# Reading a binder interface on the Glycerol operon regulatory protein

The most distinctive residue of this site is a histidine, set on a helix among arginines and a lysine. The target is the Glycerol operon regulatory protein from Actinomycetota, and the binder is a three-helix minibinder.

Target sequence: MSTSATSGTPAPTPGSPSPVGSVDKALALLEVLAAAGPEGRSLRDIAAAAGLNKASVHRLLRALLHRGFAEQSPADQRYRLGASALELARSFGGGEELPARFAPALASISQQTEELVHLGQLDGPRVLYLDKVEPERTLRVWSRVGRRAPAARTAMGRALLAADGIRAEALSAFAAATGAAGTGTAGTGAAGAGAVLSPARLSAVVEQAALRGWAEEVEENEAGIACVGVALVRPVGRSVAVSVTGPLERLGQARRAQIGELLRETLARLAPEEFTVAPRE

Starting binder sequence: SSRRDMRRMLKQIFMSHYRYLKSEDSGKDKEMEDEIFAQKKAFSRRHGIEIRYIIDILNSVFPEAIESEDEASAFFEDNADAMLDILEAHRR

Here is the predicted structure of the unmutated complex.
């Protein structure tokens, strides 16, 4: 059994002050640069996005430039993410490169379902999004690689809780985290925006996922959106999950079951060798 | 002289950059950015120094805590020879 000892530290409450404000601001600038993509952003646009004055942003950017986390183009003076970020990302997860290793499976699932596909892991009470494959037909779902969402409100998170055997009192912290302060994942699901998911309801959905072999989340993050998720386990290392997300009108109950079985079969065939689709209980 | 001309043009860029960073009139930011870029291009064309090296100077030596134009000007004058030495080493 993989005991995720590193998951014992709760994520910071959104909206609370960072212990070191200048470090928090520099990290926020990295996120702004990442969102800007290869086109980059001007100093004024970065300042606006970060809610900081230009002099403060310039000072922080100089620090990022010094370490290679930012670059400034001589062609248009714009800033973009620098090569040091690539080296940092390569070291994530001990250099495992899970996105690359799962790419064949994710591509196959994307092709078969034509819906949004995610890869994720638990990070404390949240799911960290490791990769995604977007469908050609449009449904724009708010997801971003590197973003975190409350595990208890995601199909991937519920699948991971089931697969890792997290039950009973251990679920309380996960349920509590769905009501954490901040502007995070305000959903319009049955519980309403900002409502705390009860431990009893979480326990029920996790147990159902364990018996059924996949987890579901229906309109609990965004109205009109449903997700199906399957977890994979391994003898050494963290479990992972893969999900399919789409509009509820295409993902009715029968279709969700088809997707659950499709996920299990495809992942059993194409996931990296050390991973096994979580057994049904 | 060529070095004296370089110094004058580099000071223009440096002071324009300072004013841009301190400006609170966001409606003029684009215009100021365009003007600074034009000054960098003119410097590069006249003195045969790629814009990349001008950017490097501004990013590496620009002062952390300057509160006035007089302080910015004094900082520039105190460090101008070092900046010009770096730029001249990269003249094509």
């Amino acid at each position: 059994m993989s005991t995720s000892a590193t998951s014992g530290t709760p994520a910071p409450t959104p909206g609370s002050p960072s212990p070191v404000g200048s470090v928090d601001k520099a990290l926020a600038l990295l996120e702004v640069l990442a969102a800007a993509g290869p086109e980059g952003r001007s100093l004024r646009d970065i300042a606006a996005a970060a809610g900081l004055n230009k002099a403060s942003v310039h000072r922080l950017l100089r620090a990022l430039l010094h370490r290679g986390f930012a670059e400034q183009s001589p062609a248009d003076q714009r800033y973009r993410l620098g090569a040091s970020a690539l080296e940092l990302a390569r070291s994530f997860g001990g250099g495992e490169e899970l996105p690359a290793r799962f790419a064949p499976a994710l591509a196959s699932i994307s092709q078969q379902t034509e819906e949004l596909v995610h890869l994720g892991q638990l990070d404390g009470p949240r799911v960290l999004y490791l990769d995604k494959v977007e469908p050609e037909r449009t449904l724009r779902v708010w997801s971003r690689v590197g973003r975190r969402a409350p595990a208890a409100r995601t199909a991937m998170g519920r699948a991971l809780l089931a697969a890792d055997g997290i039950r009973a009192e251990a679920l309380s912290a996960f349920a509590a985290a769905t009501g954490a302060a901040g502007t995070g994942t305000a959903g319009t699901g049955a519980a309403g925006a900002g409502a705390v998911l009860s431990p009893a309801r979480l326990s029920a959905v996790v147990e159902q996922a364990a018996l059924r072999g996949w987890a579901e989340e229906v309109e609990e993050n965004e109205a009109g959106i449903a997700c199906v998720g399957v977890a994979l386990v391994r003898p050494v290392g963290r479990s992972v999950a893969v999900s399919v997300t789409g509009p509820l009108e295409r993902l009715g109950q029968a279709r969700r079951a088809q997707i659950g079985e499709l996920l299990r079969e495809t992942l059993a065939r194409l996931a990296p060798e050390e991973f096994t689709v979580a057994p049904r209980e | 002289s060529s070095r004296r001309d370089m110094r004058r043009m580099l000071k223009q860029i440096f002071m324009s950059h300072y004013r841009y960073l301190k400006s609170e009139d966001s409606g003029k930011d684009k215009e100021m950015e365009d003007e600074i870029f034009a000054q960098k291009k003119a410097f590069s064309r006249r003195h045969g120094i790629e814009i990349r090296y001008i950017i490097d100077i501004l990013n590496s030596v620009f002062p952390e805590a300057i509160e006035s134009e007089d302080e910015a000007s004094a900082f520039f004058e105190d460090n101008a020879d070092a900046m010009l030495d770096i730029l001249e080493a990269h003249r094509r």

That histidine is the target's H58. Around it the target offers positive charge (R44, K54, R59, R62), greasy leucines (L43, L65) and a more polar stretch of strand and loop (Q72, P74, A75, Q77). The binder's helix 1 meets H58, L43 and K54; helix 2 meets R44, K54 and Q77; helix 3 and the loop after it reach Q72, P74, Q77, R59 and R62.

Every structure and every binding verdict below is computed, not measured, and whether any of these designs really binds is unknown. Each mutant is compared with the reference, the best design so far.

## F37Y

F37, on binder helix 2, rests against the target's Q77. The mutation to tyrosine keeps the ring and adds a hydroxyl.

The mutant is less likely to bind than the reference, by the model, so F37 stays. Y37 still touches Q77 and its side chain hydrogen-bonds to the backbone of A75, but binder Y20 loses its hydrogen bond to the backbone of R44. That loss may offset the gain, though the contacts don't settle the matter.

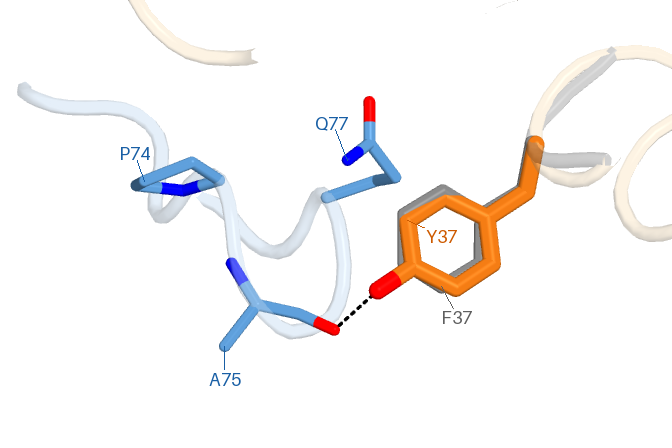
Close-up of F37Y, old side chain gray, new one orange and target residues P74, A75 and Q77 blue, with the old binder laid onto the new pose. Dashes in these pictures mark polar contacts in a single prediction; a bond that most other predictions lack is treated as absent in the text.

## I55V/N59Q

Both residues are on helix 3. I55 lies against Q72, P74 and Q77. N59 hydrogen-bonds to Q72, touches L65, and uses its backbone to hydrogen-bond to R62. One mutation trims a greasy side chain; the other lengthens an amide.

The double mutant is predicted to bind far worse, and neither change is kept. The model settles on no reliable placement, so there are no new contacts to interpret. Shape may matter here, since both swaps preserve chemical character, but the blame can't be divided between them.

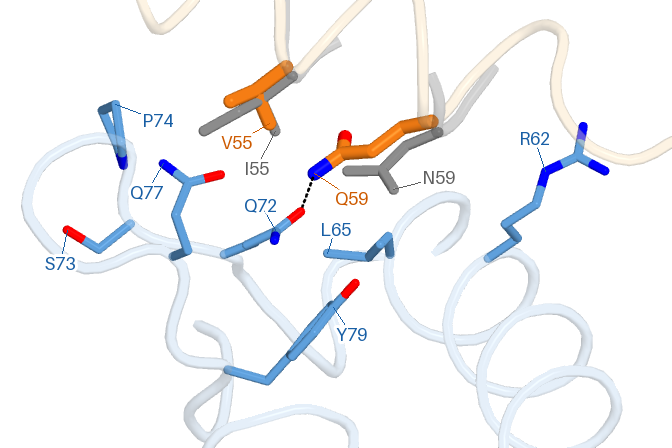
Close-up of I55V and N59Q, with target residues including L65, Q72, P74 and Q77.

## E33H

E33, on helix 2, forms a salt bridge with the target's R44 and lies against it. Histidine replaces the acid with a ring that is at most weakly positive.

This mutation is expected to reduce affinity sharply, and the reference keeps E33. The predicted complex loses its definition, leaving no trustworthy contacts for H33. The likely reason is the loss of a negative charge facing R44.

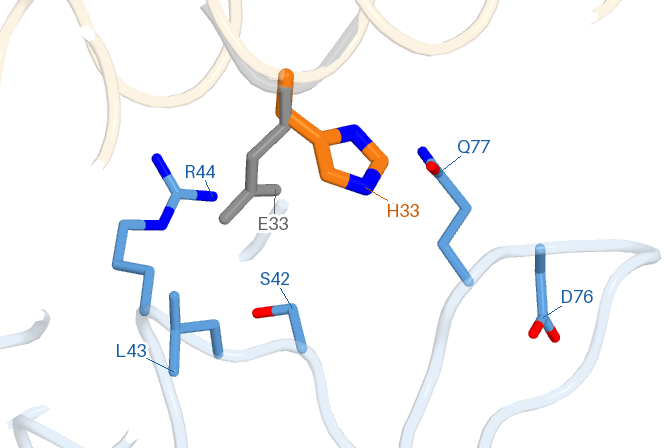
Close-up of E33H, with target residues including L43, R44 and Q77.

## I55N

Here I55 changes alone, from a greasy side chain to a polar amide. The isoleucine touches Q72, P74 and Q77.

By the model, the mutant is more likely to bind, and N55 enters the reference. N55 gives up P74 but keeps Q72 and gains a hydrogen bond to Q77; nearby, binder N59 adds one to H58. An amide probably suits the two glutamines better than a purely greasy side chain can.

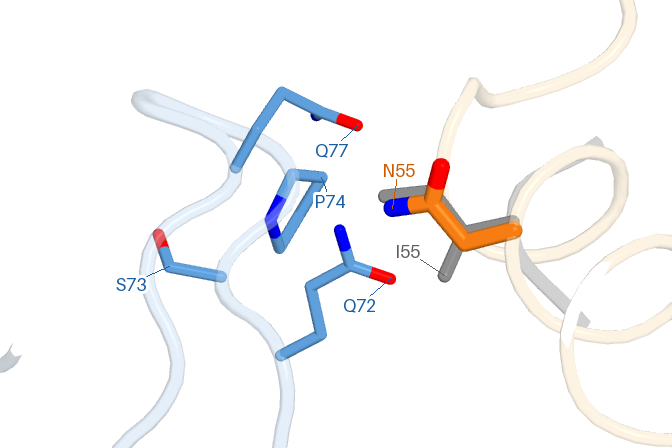
Close-up of I55N, with target residues Q72, S73, P74 and Q77.

## E33R

E33 still pairs with R44 in the new reference. This mutation reverses its charge.

The mutant is much less likely to bind, by the model, and E33 remains. Once more no dependable pose emerges, so R33 has no contacts to report. Like charges repel, and an arginine facing R44 is a plausible cause.

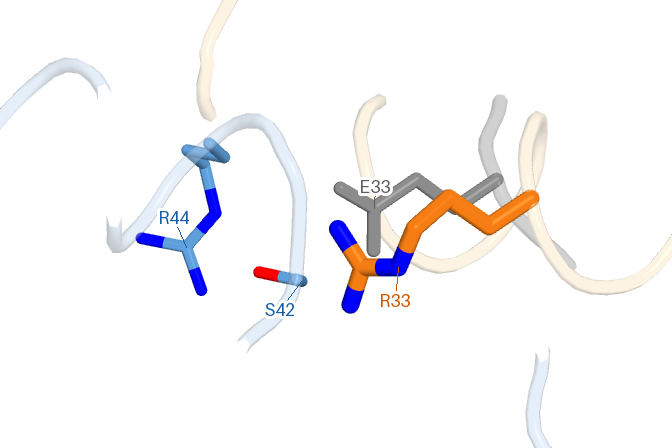
Close-up of E33R, with target residues S42 and R44.

## H17R/D29E

H17, on helix 1, hydrogen-bonds to H58 and lies against it. D29, on helix 2, forms a salt bridge with K54 and also touches R44. The pair of mutations puts a positive charge at 17 and lengthens the acid at 29.

The double mutant is predicted to bind worse; H17 and D29 are retained. R17 hydrogen-bonds to H58 and Y79, and E29 keeps every contact D29 had, while N59 loses its hydrogen bond to H58. Extra positive charge on an already positive surface may be the cost, but the two changes came together and neither can be singled out.

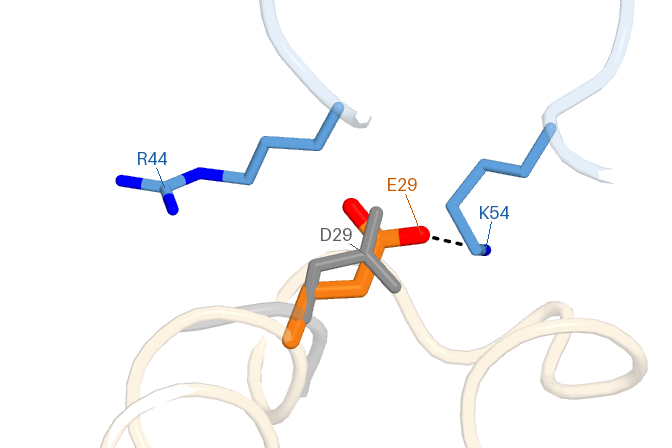
Close-up of D29E, with target residues R44 and K54.

## L21H

L21, on helix 1, lies against K54 and H58. Histidine is more polar and carries a ring.

The model expects a large drop in affinity, and the leucine stays. It finds no stable arrangement for the mutant, so H21 can't be assigned contacts. A polar side chain probably fits poorly where a greasy one was buried against the target.

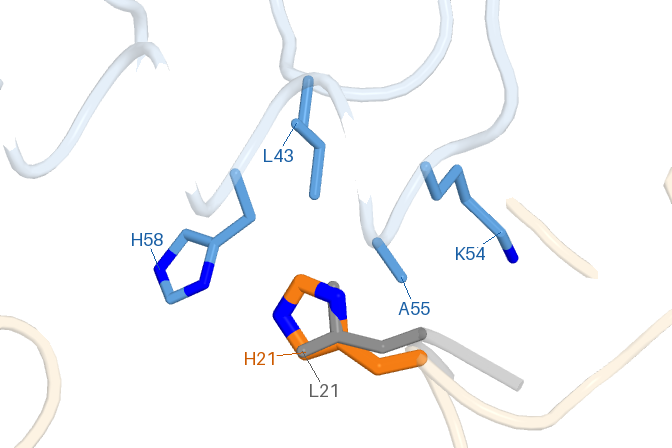
Close-up of L21H, with target residues L43, K54, A55 and H58.

## F37W/I51M

In the current reference F37 touches A75, D76 and Q77, and I51, on helix 3, rests against P74. The mutations bring a larger aromatic and a longer, more flexible greasy chain.

Predicted binding is far worse than the reference's, and both original residues are kept. W37 holds only Q77, M51 still touches P74, and binder K30 loses its contact with R44. The bulk of tryptophan may be hard to accommodate, but the pairing leaves each mutation's share unknown.

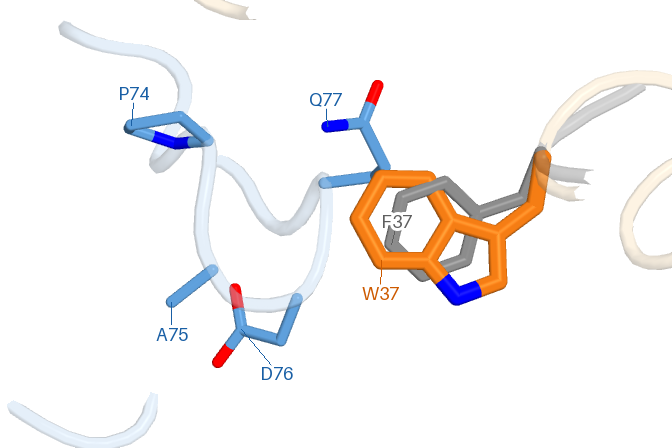
Close-up of F37W, with target residues P74, A75, D76 and Q77.

## K40R

K40, on helix 2, hydrogen-bonds to Q77. Arginine keeps the positive charge on a larger head group.

The mutant is less likely to bind, by the model, leaving the reference unchanged. R40 has only marginal contact with Q77, and the hydrogen bond is gone. Since the charge is preserved, that lost bond is the likelier explanation.

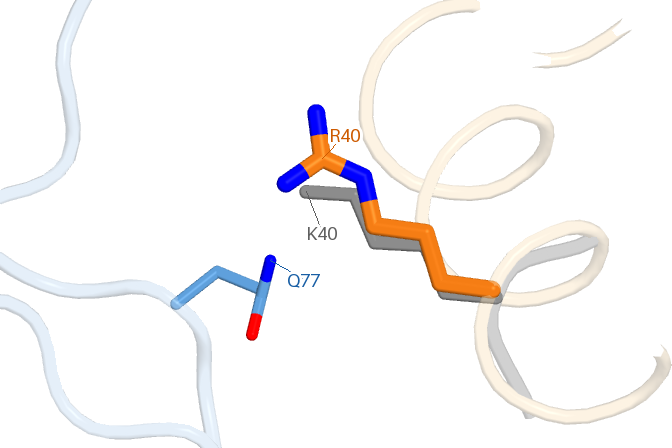
Close-up of K40R, with target residue Q77.

## D29A

D29 is tested alone this time, with its salt bridge to K54 and its contacts with K54 and R44. Alanine removes the acid.

This is expected to reduce affinity, so D29 stays. A29 still touches R44 but no longer reaches K54. Losing a negative charge opposite a lysine is the simplest reading.

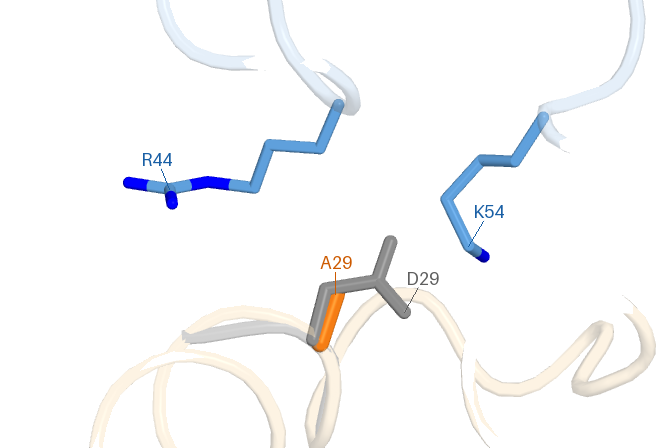
Close-up of D29A, with target residues R44 and K54.

## L21R

L21 still sits against K54 and H58. Arginine makes this position long and positively charged.

The mutant is predicted to bind far worse, and L21 is kept. No credible pose is found, so its contacts are unknown. Charge near K54, in place of a greasy side chain, is probably unwelcome.

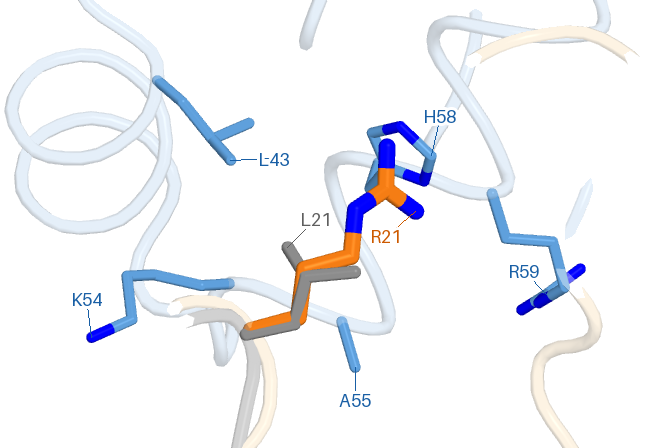
Close-up of L21R, with target residues including L43, K54, H58 and R59, and the mutant laid onto the earlier design's pose.

## H17F

H17 hydrogen-bonds to H58 and lies against it. Phenylalanine keeps an aromatic ring but gives up the ability to hydrogen-bond.

The mutant is more likely to bind, by the model, and F17 joins N55 in the reference. F17 lies against both H58 and L43, while F62, in the loop after helix 3, loses its touch on H58. Greasy contact with L43 and the histidine ring plausibly outweighs the lost hydrogen bond.

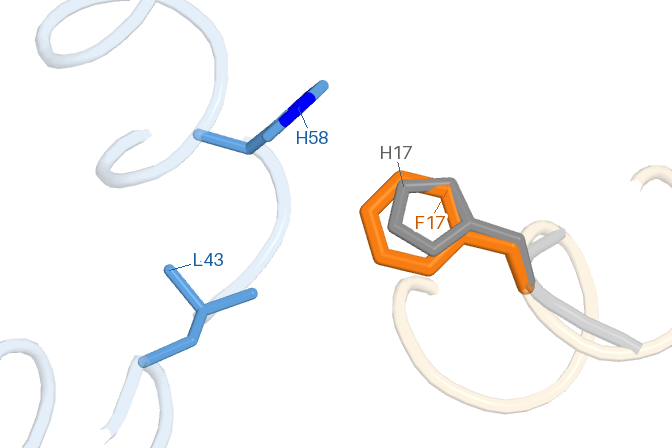
Close-up of H17F, with target residues L43 and H58.

## S23A

S23, in the loop after helix 1, hydrogen-bonds to K54 through its backbone. Alanine removes the side chain's hydroxyl.

Predicted binding is about the same, and the reference keeps S23. The backbone hydrogen bond survives. F62 regains H58, while K30 comes close to the like-charged R44. The serine hydroxyl seems dispensable, as the backbone makes the bond.

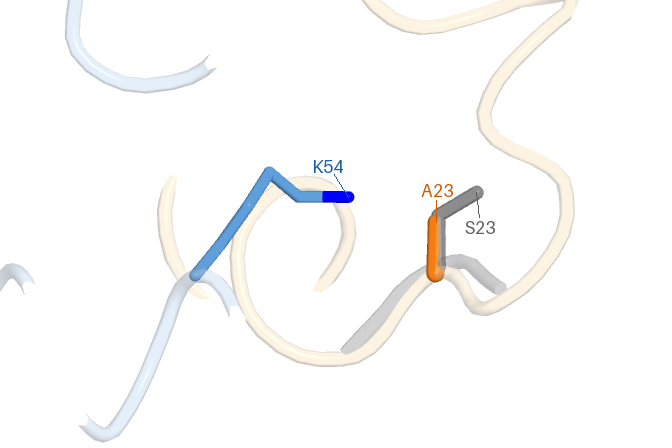
Close-up of S23A, with target residue K54.

## F62D/P63F

In the reference, F62 contributes only a backbone hydrogen bond to R62, and its neighbor P63 has no lasting contact with the target. The mutations place an acid at 62 and an aromatic at 63.

The double mutant is predicted to bind better, and both changes carry forward. D62 forms a salt bridge with R59, and F63 lies against H58. Binder V61 takes up a backbone hydrogen bond to R62, L21 gains L43 as Y20 loses it, and E64 gains A55. An acid facing arginine and a ring facing histidine both make sense, but their separate contributions are unknown.

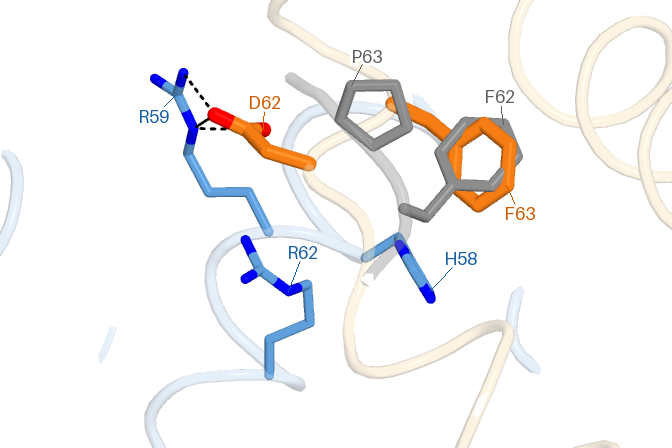
Close-up of F62D and P63F, with target residues H58, R59 and R62, and the old binder laid onto the new pose.

## R52Y/D62E

R52, on helix 3, rests against P74, and D62 holds its salt bridge with R59. The mutations swap arginine for an aromatic and lengthen the acid.

The model sees no real difference in binding, so R52 and D62 stay. Y52 has little left of the P74 contact, whereas E62 forms salt bridges with both R59 and R62. A gain and a loss may cancel, though the pair can't show it.

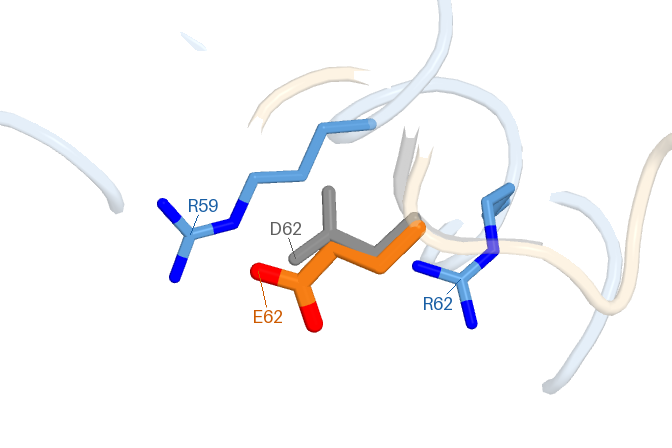
Close-up of D62E, with target residues R59 and R62.

## E33T

E33 keeps its salt bridge and contact with R44. Threonine is smaller and uncharged.

The mutant is expected to bind worse, and the acid is retained. T33 makes no lasting contact, D29 no longer lies against K54, and K30 loses R44. Without a negative charge, position 33 probably has little to offer the arginine.

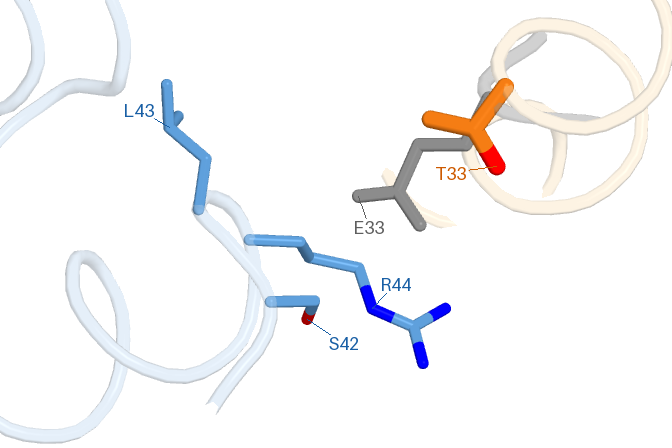
Close-up of E33T, with target residues S42, L43 and R44.

## E64D

E64, in the loop after helix 3, forms a salt bridge with R59, hydrogen-bonds to S56 and touches A55, S56 and R59. Aspartate is a shorter acid.

Affinity is predicted to be essentially unchanged, and E64 remains. D64 keeps the salt bridge and its contacts with A55 and R59 but loses S56, while D62 adds a salt bridge with R62. Retaining the negative charge may be what matters most.

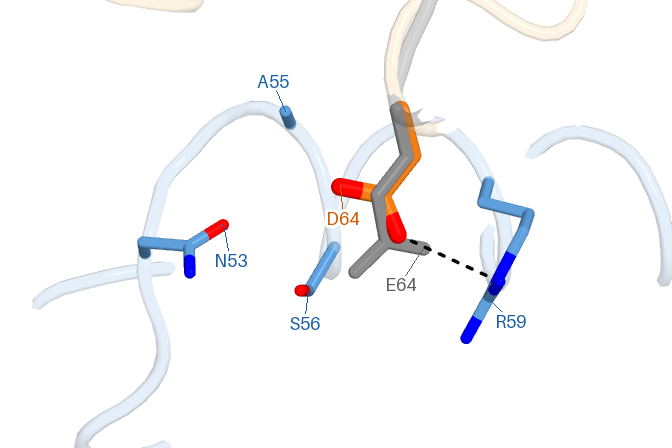
Close-up of E64D, with target residues N53, A55, S56 and R59.

## The best design

The best design overall carries H17F, I55N, F62D and P63F, and is predicted to bind far better than the starting design.

Final binder sequence: SSRRDMRRMLKQIFMSFYRYLKSEDSGKDKEMEDEIFAQKKAFSRRHGIEIRYINDILNSVDFEAIESEDEASAFFEDNADAMLDILEAHRR

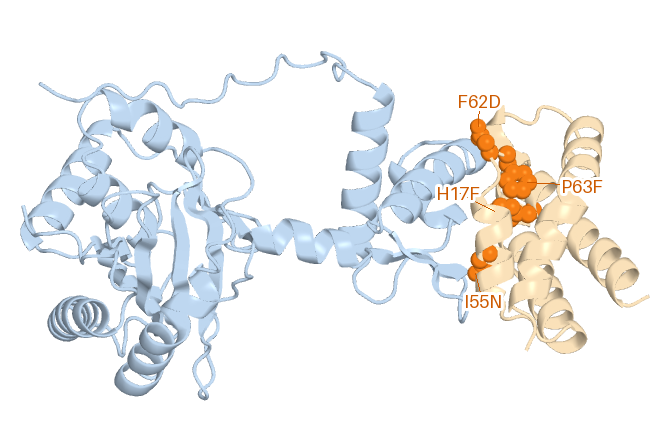
The whole final complex, target pale blue and binder pale orange, with the side chains that differ from the start as orange spheres.

## What this target wants from a binder

The predictions favor acids opposite the target's positive charges. E33 facing R44 is the clearest case, since histidine, arginine and threonine all do worse there. D29 serves K54, and alanine is no substitute. Near R59 an acid at 64 can be long or short; one at 62 also looks useful, though it was only tried alongside other changes.

Around H58 and L43, they favor greasy or aromatic side chains. Position 21 wants leucine rather than histidine or arginine, and phenylalanine does well at 17. Phenylalanine at 63 is promising, but its effect was never separated from that of D62.

Toward Q72 and Q77, polar side chains of the right size do best: asparagine at 55 and lysine at 40. Phenylalanine remains the best choice tried at 37; tyrosine does worse, and tryptophan fails in company with I51M. N59 makes several contacts and is worth preserving, although its only substitution came paired with I55V.

What to avoid, by these predictions, is positive charge facing R44 or K54, polar replacements for L21, and the assumption that a similar residue will keep a contact, as K40R shows. Where the binder's backbone makes the bond, as at S23, the side chain appears freer to change.